Q: The target is the hydrogenase maturation factor HypA, and the binder is a nanobody. Which sequences do we start from?

A: Both follow, each numbered sequentially from its first residue.

Target: MHEMSIAIEIVHQAERIAREHQASRVDEIEVEVGVMQQVVHEALHLAFEAAVEQTWLQGVKLRITEEPLAAICDDCQNTFTPQIDCFVCPRCGQANARITAGDQILLKSMVCQTPEETAES

Starting binder: QVQLQESGGGLVQAGGSLRLSCAAAGRISSTLLMGWFRQAPGKEREFVGTMFWNGGRTYYADSVKGRFIISRDNAKNTVYLQMNSLKPEDTAVYYCAALARLDDAPEHYIYWGQGTQVTVSS

Computed backbone of the complex, before any changes:
């Protein structure tokens, strides 16, 4: 997955959420990146800056955090951290697991301003 | 449903080479990793090597490092295993594995191929 494609998707989601909340400004976006995505954080920052250039989101702060890997064995329900060299459950030895964390890129939070929020009474 | 199809197995003399391929078919929305495992008769399935789909970084078992090379074709969701300097100890059924998510599935799962036999004669 290319960091520019990720950045464009983040901007698209941020714009949708800001519109739904009637935001006049977005101050900060927090993105959680799963370790399995193999994202280079510096490259994502650069791609994000390019993606917001000359838009109303220009200047927004991007904060990237990393989501650790987790899985659950479907055979014995053991939760574990799979290694790239071992996809088997360390408890029962079966190779039947699903990934429960560390496999996605999520927009976790946004700090927004709205016209009503900035008004004084 | 993901189907993994291995090909390229066969009989080869020690010191020879083979190239395995594994193509992922089906409605895949995300591939995170593809790789190779093997199982010799009477032994547990063991790791051979994997490649992360984003960035292409590879990892290998010590027993094959320097002899086996993983490569891919992103457009075809296909991973390859070039096996050089083969030894009788490399005789096994080779399985392709993928960590992937289908179009309408909520999660990534581990998918396995049916395996292809590699036999290295002395």

Every structure and every verdict on binding here is computed; none of it comes from an experiment.

Q: The first step is L32M, in CDR1. What does L32 do, and how does the edit fare?

A: Predicted affinity falls sharply, so the starting design remains the reference. There, the binder's L32 packs against the target's M36, on a helix, and D103, in a loop. With M32 the model finds no placement it can trust, so no new contacts can be read. Both side chains are hydrophobic and similar in size, and the old contacts don't explain so large a drop.

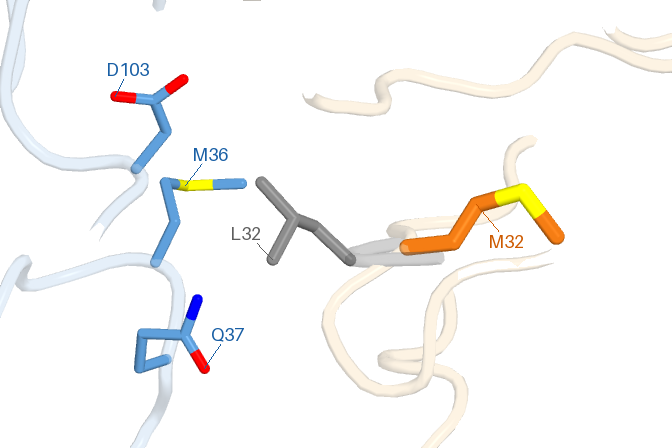
Close-up of L32M laid onto the earlier design's pose, with the old side chain in gray, the new one in orange and the target's M36, Q37 and D103 in blue. Here and below, any dashes link polar atoms that lie close in one sampled model; a bond that most other predictions lack is treated as absent in the text.

Q: Next is F52L, in CDR2. What does the phenylalanine touch?

A: The edit underperforms in silico, by a plain margin, and is dropped. F52 lies against the target's M36, Q38 and I84, a mostly nonpolar patch. Leucine is also hydrophobic but smaller and not aromatic, so it probably covers that patch less well. The model gives no reliable pose for L52, which leaves this an inference.

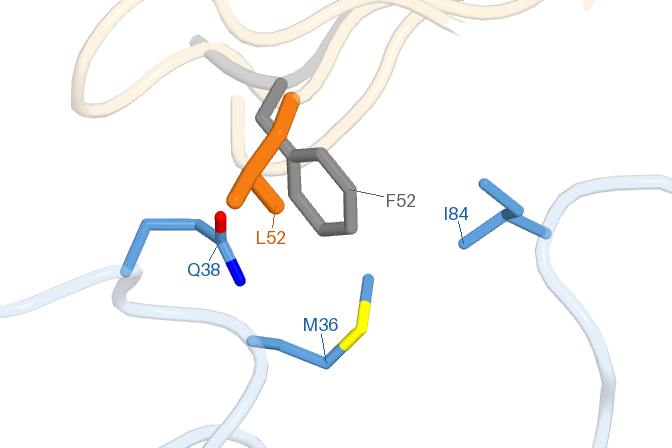
Close-up of F52L laid onto the earlier design's pose, with the target's M36, Q38 and I84.

Q: What about L99I, in CDR3?

A: This one is predicted to stabilize the complex, a plain gain, and I99 is carried forward into the reference. The binder's L99 packs on the target's M36 and I99; its replacement packs on F87 and I99 instead. Nearby, the binder's I110 also picks up contact with P82. Leucine and isoleucine are equally greasy, so the benefit probably comes from shape, with the branched side chain fitting this hydrophobic pocket better.

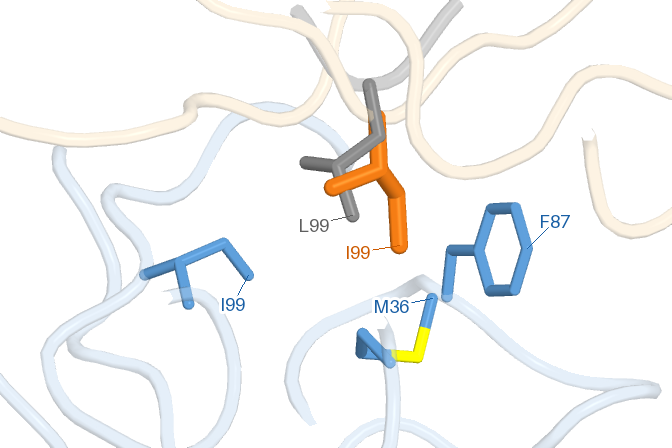
Close-up of L99I, with the target's M36, F87 and I99.

Q: With I99 in place, the following step is H108R, also in CDR3. What is at stake there?

A: Predicted affinity drops by a large margin, and H108 stays. That histidine packs on the target's I99 and D103, hydrogen-bonds to D103, and pairs backbone to backbone with I99. An arginine could in principle suit the acidic D103, yet the model reaches no dependable pose for it. The contacts therefore can't say why the edit fails on this reference.

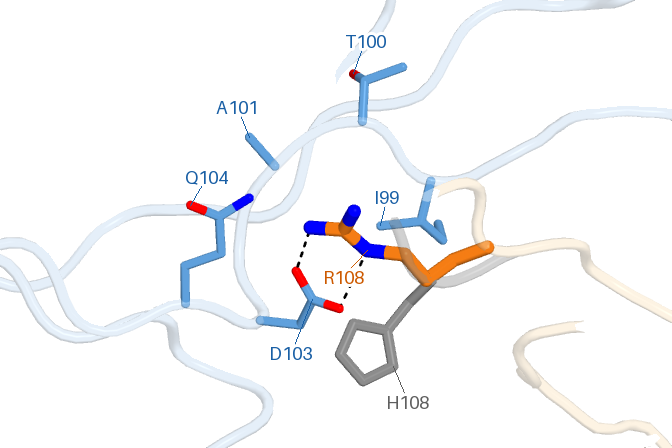
Close-up of H108R, with the target's I99, T100, A101, D103 and Q104.

Q: Now three edits arrive together: L33Y in CDR1, with H108R and Y109R in CDR3. How does the trio do?

A: It outperforms the reference in silico, a plain improvement, and all three are carried forward. L33 packs on the target's M36 and F87; Y33 packs on I84 and F87 and hydrogen-bonds to the backbone of I84. R108 keeps the histidine's packing and backbone pairing, and adds a salt bridge with D103 and a hydrogen bond to that residue's backbone. Y109 packs on the target's A97 and R98, whereas R109 packs on R98 and forms a salt bridge with D74. In CDR2, R57 and Y59 gain hydrogen bonds to Q38, R57's being to its backbone.

Two new positive charges meeting two acidic residues is a plausible source of the gain, but the step can't divide the credit. H108R alone does badly on the previous reference, so its value seems to depend on its company.

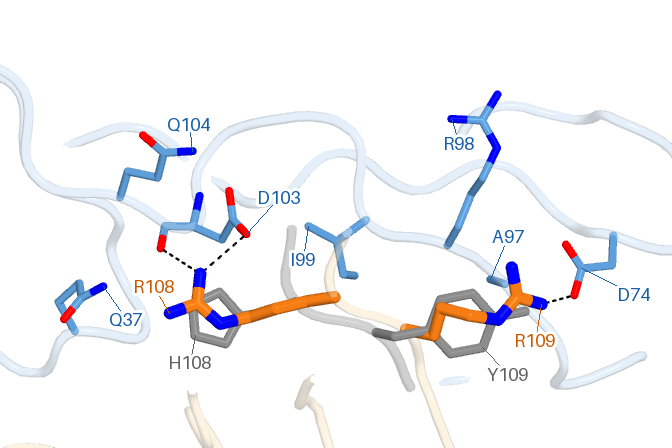
Close-up of H108R and Y109R, with the target's Q37, D74, A97, R98, I99, D103 and Q104.

Q: G55T comes next, in CDR2. Does a glycine there leave anything to improve?

A: Yes: predicted affinity rises plainly, and T55 joins the reference. G55 has only marginal contact with the target's H2. T55 packs on Q38, in the loop that CDR2 already covers. A likely reason is simply that threonine has a side chain to offer where glycine has none.

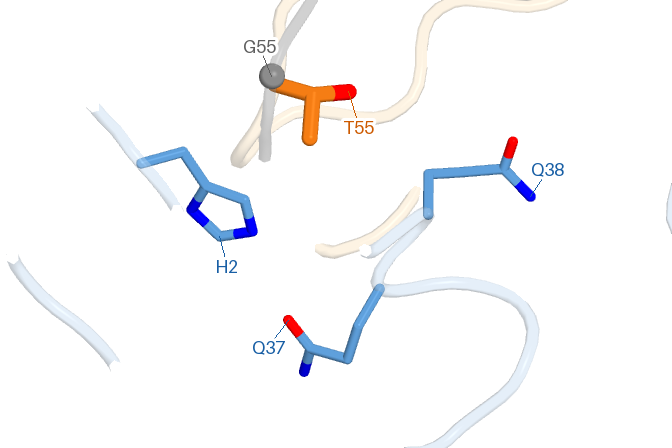
Close-up of G55T, with the target's H2, Q37 and Q38.

Q: And R109I, which revisits one of the arginines in CDR3?

A: The edit is predicted to destabilize the complex badly, so R109 stays. I109 still packs on the target's R98, but the salt bridge with D74 is gone. Isoleucine carries no charge, which probably leaves D74 without a partner. Contacts elsewhere slip too: L32 leaves Q37, F47 leaves I84 and T55 leaves Q38.

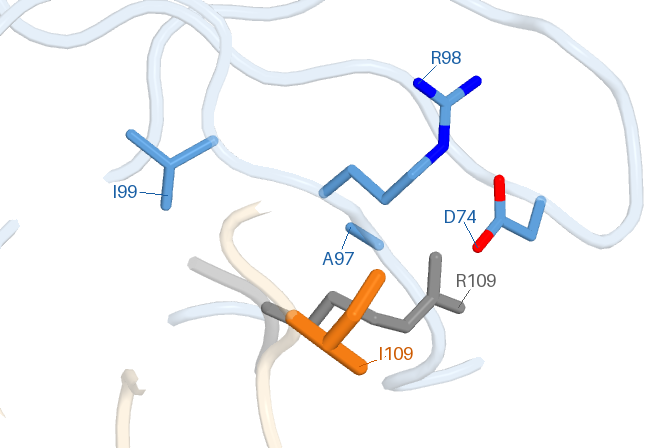
Close-up of R109I, with the target's D74, A97, R98 and I99.

Q: Another triple: L32S in CDR1, F52Y in CDR2 and R109Q in CDR3. What does it put at risk?

A: A good deal, and it underperforms by a wide margin in silico; none of the three is kept. In the reference, L32 packs on the target's M36, Q37 and D103, F52 on M36, Q38 and I84, and R109 pairs with D74 while packing on R98. The model settles on no credible pose for the triple. Serine is small and polar where leucine is greasy, and glutamine can't replace a charge, so either could hurt, but the blame can't be assigned.

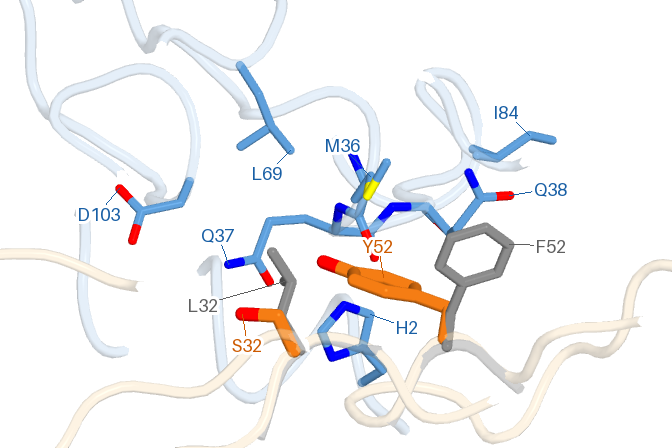
Close-up of L32S and F52Y laid onto the earlier design's pose, with the target's H2, M36, Q37, Q38, L69, I84 and D103.

Q: R57N is a single edit in CDR2. What does R57 contribute?

A: Predicted affinity falls, plainly though not drastically, and R57 is retained. It makes a salt bridge with the target's E3 and hydrogen-bonds to the backbone of Q38. N57 only grazes Q38, and L32 loses its contact with Q37. Asparagine is shorter and neutral, so it probably can't serve E3 as arginine does.

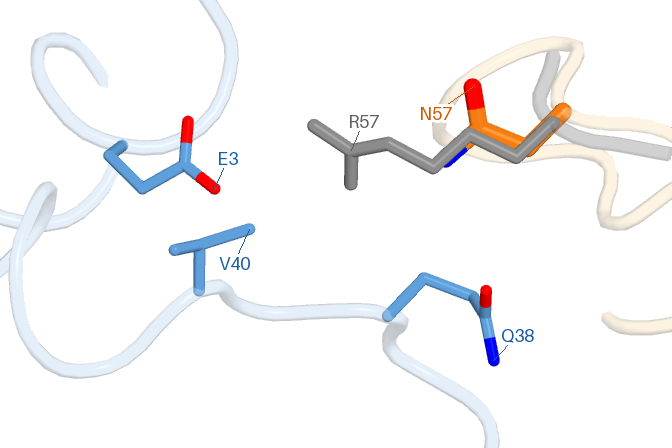
Close-up of R57N, with the target's E3, Q38 and V40.

Q: T31I sits in CDR1, beside L32. Does T31 meet the target at all?

A: Not steadily, yet the edit brings a large predicted loss of affinity and is rejected. The model offers no trustworthy pose with I31. Since T31 has no lasting contact to lose, the interface doesn't explain the result. Swapping a polar residue for a greasy one may disturb the loop itself, but that is a guess.

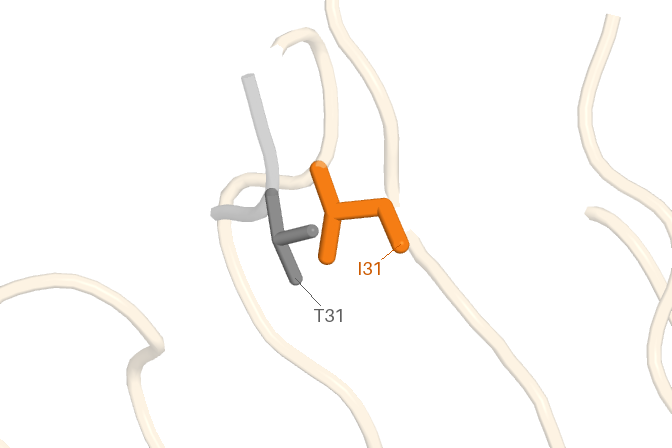
Close-up of T31I laid onto the earlier design's pose, with no target residue close enough to be drawn.

Q: Then L32H in CDR1, with I99W and R108K in CDR3. How do these fare together?

A: They are predicted to destabilize the complex severely, and the reference is unchanged. L32 packs on the target's M36, Q37 and D103; the binder's I99 packs on M36, F87 and the target's own I99; R108 holds D103 by a salt bridge. No reliable pose emerges for the triple. Tryptophan is much larger than isoleucine and may be too big for that pocket, while lysine at least keeps the positive charge. The step can't show which edit does the harm.

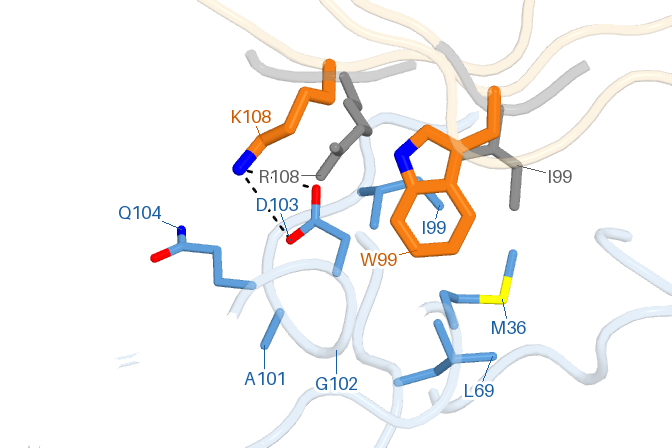
Close-up of I99W and R108K, with the target's M36, L69, I99, A101, G102, D103 and Q104.

Q: F52R returns to CDR2. Could a charged residue work there?

A: Not according to the model: the edit falls far behind the reference in silico and is discarded. F52 rests on the target's M36, Q38 and I84. Arginine brings a positive charge to a largely nonpolar patch, with no acidic residue among those contacts, which likely counts against it. Its own pose is too uncertain to read.

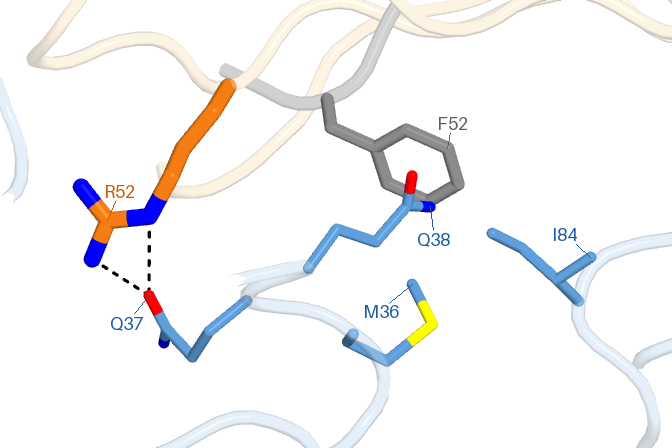
Close-up of F52R, with the target's M36, Q37, Q38 and I84.

Q: Y33F removes just one hydroxyl group, in CDR1. Does that matter?

A: Greatly, it seems: predicted affinity falls by a large margin, and Y33 stays. Y33 packs on the target's M36, I84 and F87 and hydrogen-bonds to the backbone of I84. F33 still packs on M36 and F87 but loses both contacts with I84. Phenylalanine can't make that hydrogen bond, the likeliest reason for the drop. R57's salt bridge with E3 also disappears, although R109 gains a hydrogen bond to N96.

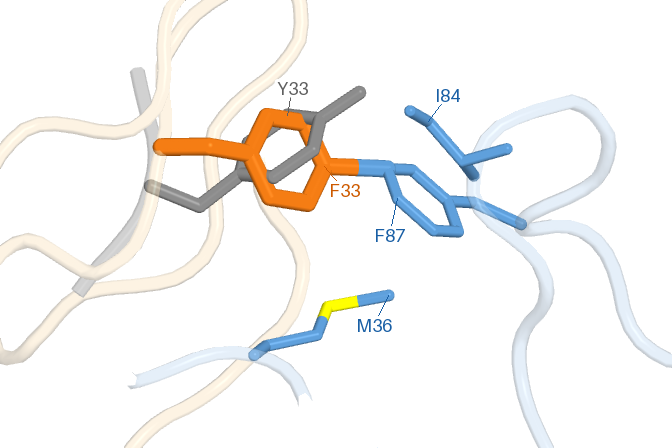
Close-up of Y33F, with the target's M36, I84 and F87.

Q: Three CDR3 edits follow: A97M, I99V and R108H. What changes?

A: The set underperforms in silico, by a plain margin, and is not adopted. M97 packs on the target's F87 just as the binder's A97 does. V99 keeps M36 and F87 but loses the target's I99, and H108 keeps a hydrogen bond to D103 but not the salt bridge. Framework residues F37 and F47 lose contacts with F87 and I84, and R109 now sits near the like-charged R98. A smaller side chain at 99 and a lost charge at 108 could both contribute, but the edits aren't separated.

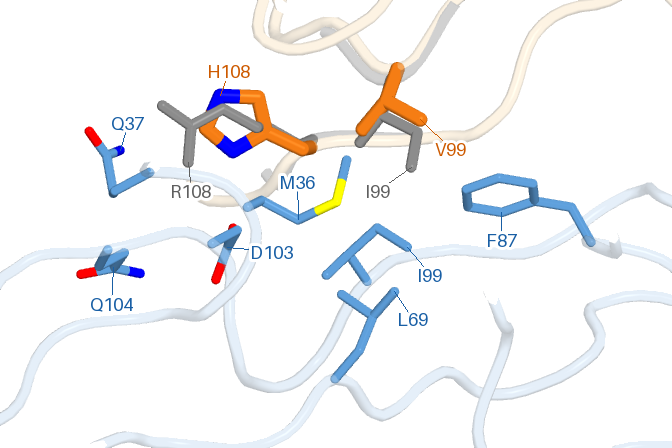
Close-up of I99V and R108H, with the target's M36, Q37, L69, F87, I99, D103 and Q104.

Q: N54G is next, in CDR2. What does the asparagine do?

A: It hydrogen-bonds to the target's Q37, and replacing it brings a plain fall in predicted affinity, so N54 remains. G54 barely reaches H2. Having no side chain, glycine can't replace that polar contact, which probably accounts for part of the loss. The binder's I99 also loses M36, and F47 loses I84, while I110 gains the target's I99.

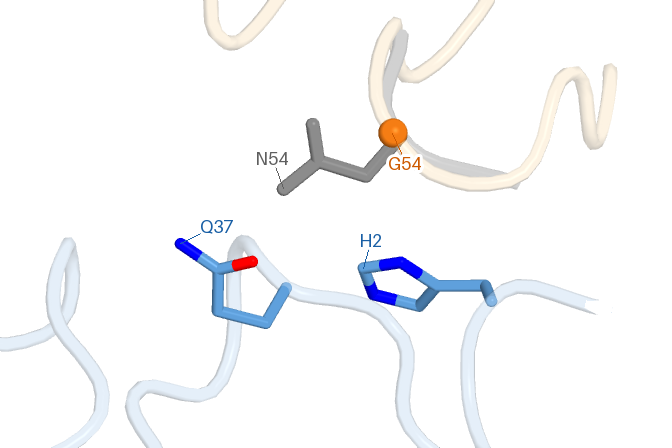
Close-up of N54G, with the target's H2 and Q37.

Q: I110F puts a larger hydrophobic residue in CDR3. Does more surface help?

A: No, the complex is predicted to be plainly less stable, and I110 is kept. I110 packs on the target's P82 and F87 and pairs backbone to backbone with A97. F110 keeps all of that and adds packing on A97 and I99. Extra contact evidently isn't enough; the bulkier ring may crowd its neighbors, as the binder's A97 loses F87 and R109 ends up near the like-charged R98.

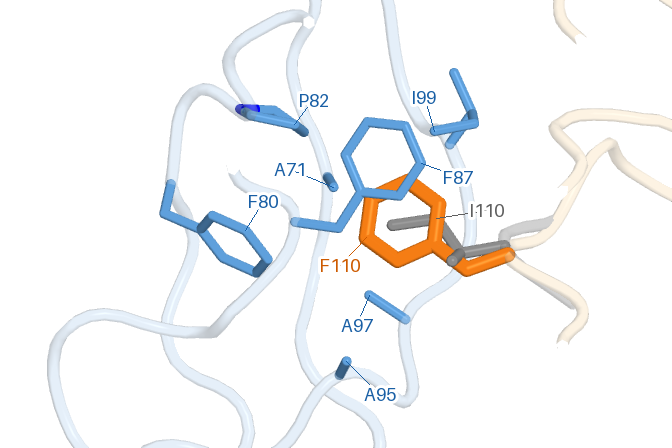
Close-up of I110F, with the target's A71, F80, P82, F87, A95, A97 and I99.

Q: And L32M and Y33P in CDR1, together with N54R in CDR2?

A: The combination is predicted to weaken binding greatly, and the reference stands. It gives up L32's packing on M36, Q37 and D103, Y33's packing and hydrogen bond at I84, and N54's hydrogen bond to Q37, with no dependable pose to show what replaces them. Proline has neither an aromatic ring nor a hydroxyl, so it can't do Y33's job, but the share of each edit is unknown.

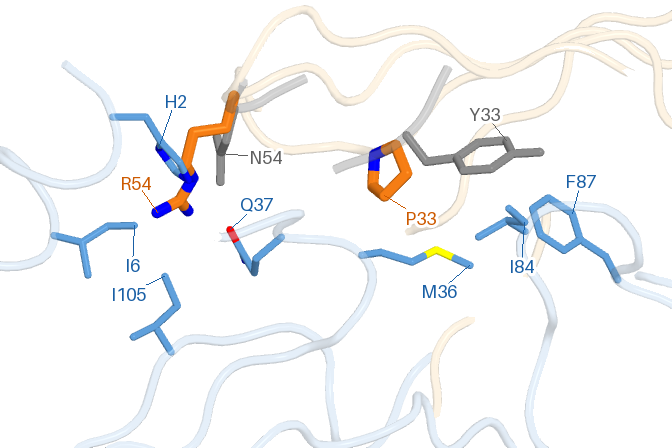
Close-up of Y33P and N54R laid onto the earlier design's pose, with the target's H2, I6, M36, Q37, I84, F87 and I105.

Q: Which design stands as the overall best?

A: It is the reference carrying L33Y, G55T, L99I, H108R and Y109R, predicted to bind far better than the starting design.

Best binder: QVQLQESGGGLVQAGGSLRLSCAAAGRISSTLYMGWFRQAPGKEREFVGTMFWNTGRTYYADSVKGRFIISRDNAKNTVYLQMNSLKPEDTAVYYCAAIARLDDAPERRIYWGQGTQVTVSS

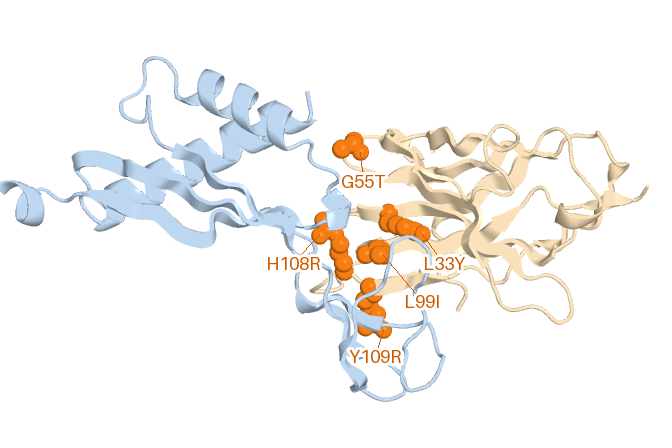
The whole final complex, with the target in pale blue, the binder in pale orange and the side chains that differ from the start as orange spheres.

Q: So what does this target want from a binder?

A: The predictions favor a greasy center ringed by well-placed polar and charged groups. The center is the target's M36, I84, F87 and I99. Against it, position 52 favors phenylalanine: leucine and arginine each do worse. Position 99 favors isoleucine over leucine, with valine and tryptophan seen only in losing combinations. Position 110 favors isoleucine over the bulkier phenylalanine. Position 32 favors leucine, and even methionine does badly.

Position 33 favors tyrosine, which combines an aromatic ring with a hydrogen bond to the backbone of I84; phenylalanine loses that bond and much predicted affinity.

Around the edge, charge should match charge. R109 answers D74, and isoleucine there costs a great deal. R57 answers E3, and asparagine does worse. R108 answers D103, but its benefit appears only alongside Y33 and R109, so it is less certain. E107 pairs with the target's R98, though no edit tests it. In CDR2, N54 serves Q37 better than glycine does, and T55 adds packing on Q38.

What to avoid, on these predictions, is a charge on the greasy patch, the loss of an arginine facing an acidic residue, and added bulk for its own sake. T31 is a caution as well: a residue without steady target contact can still matter.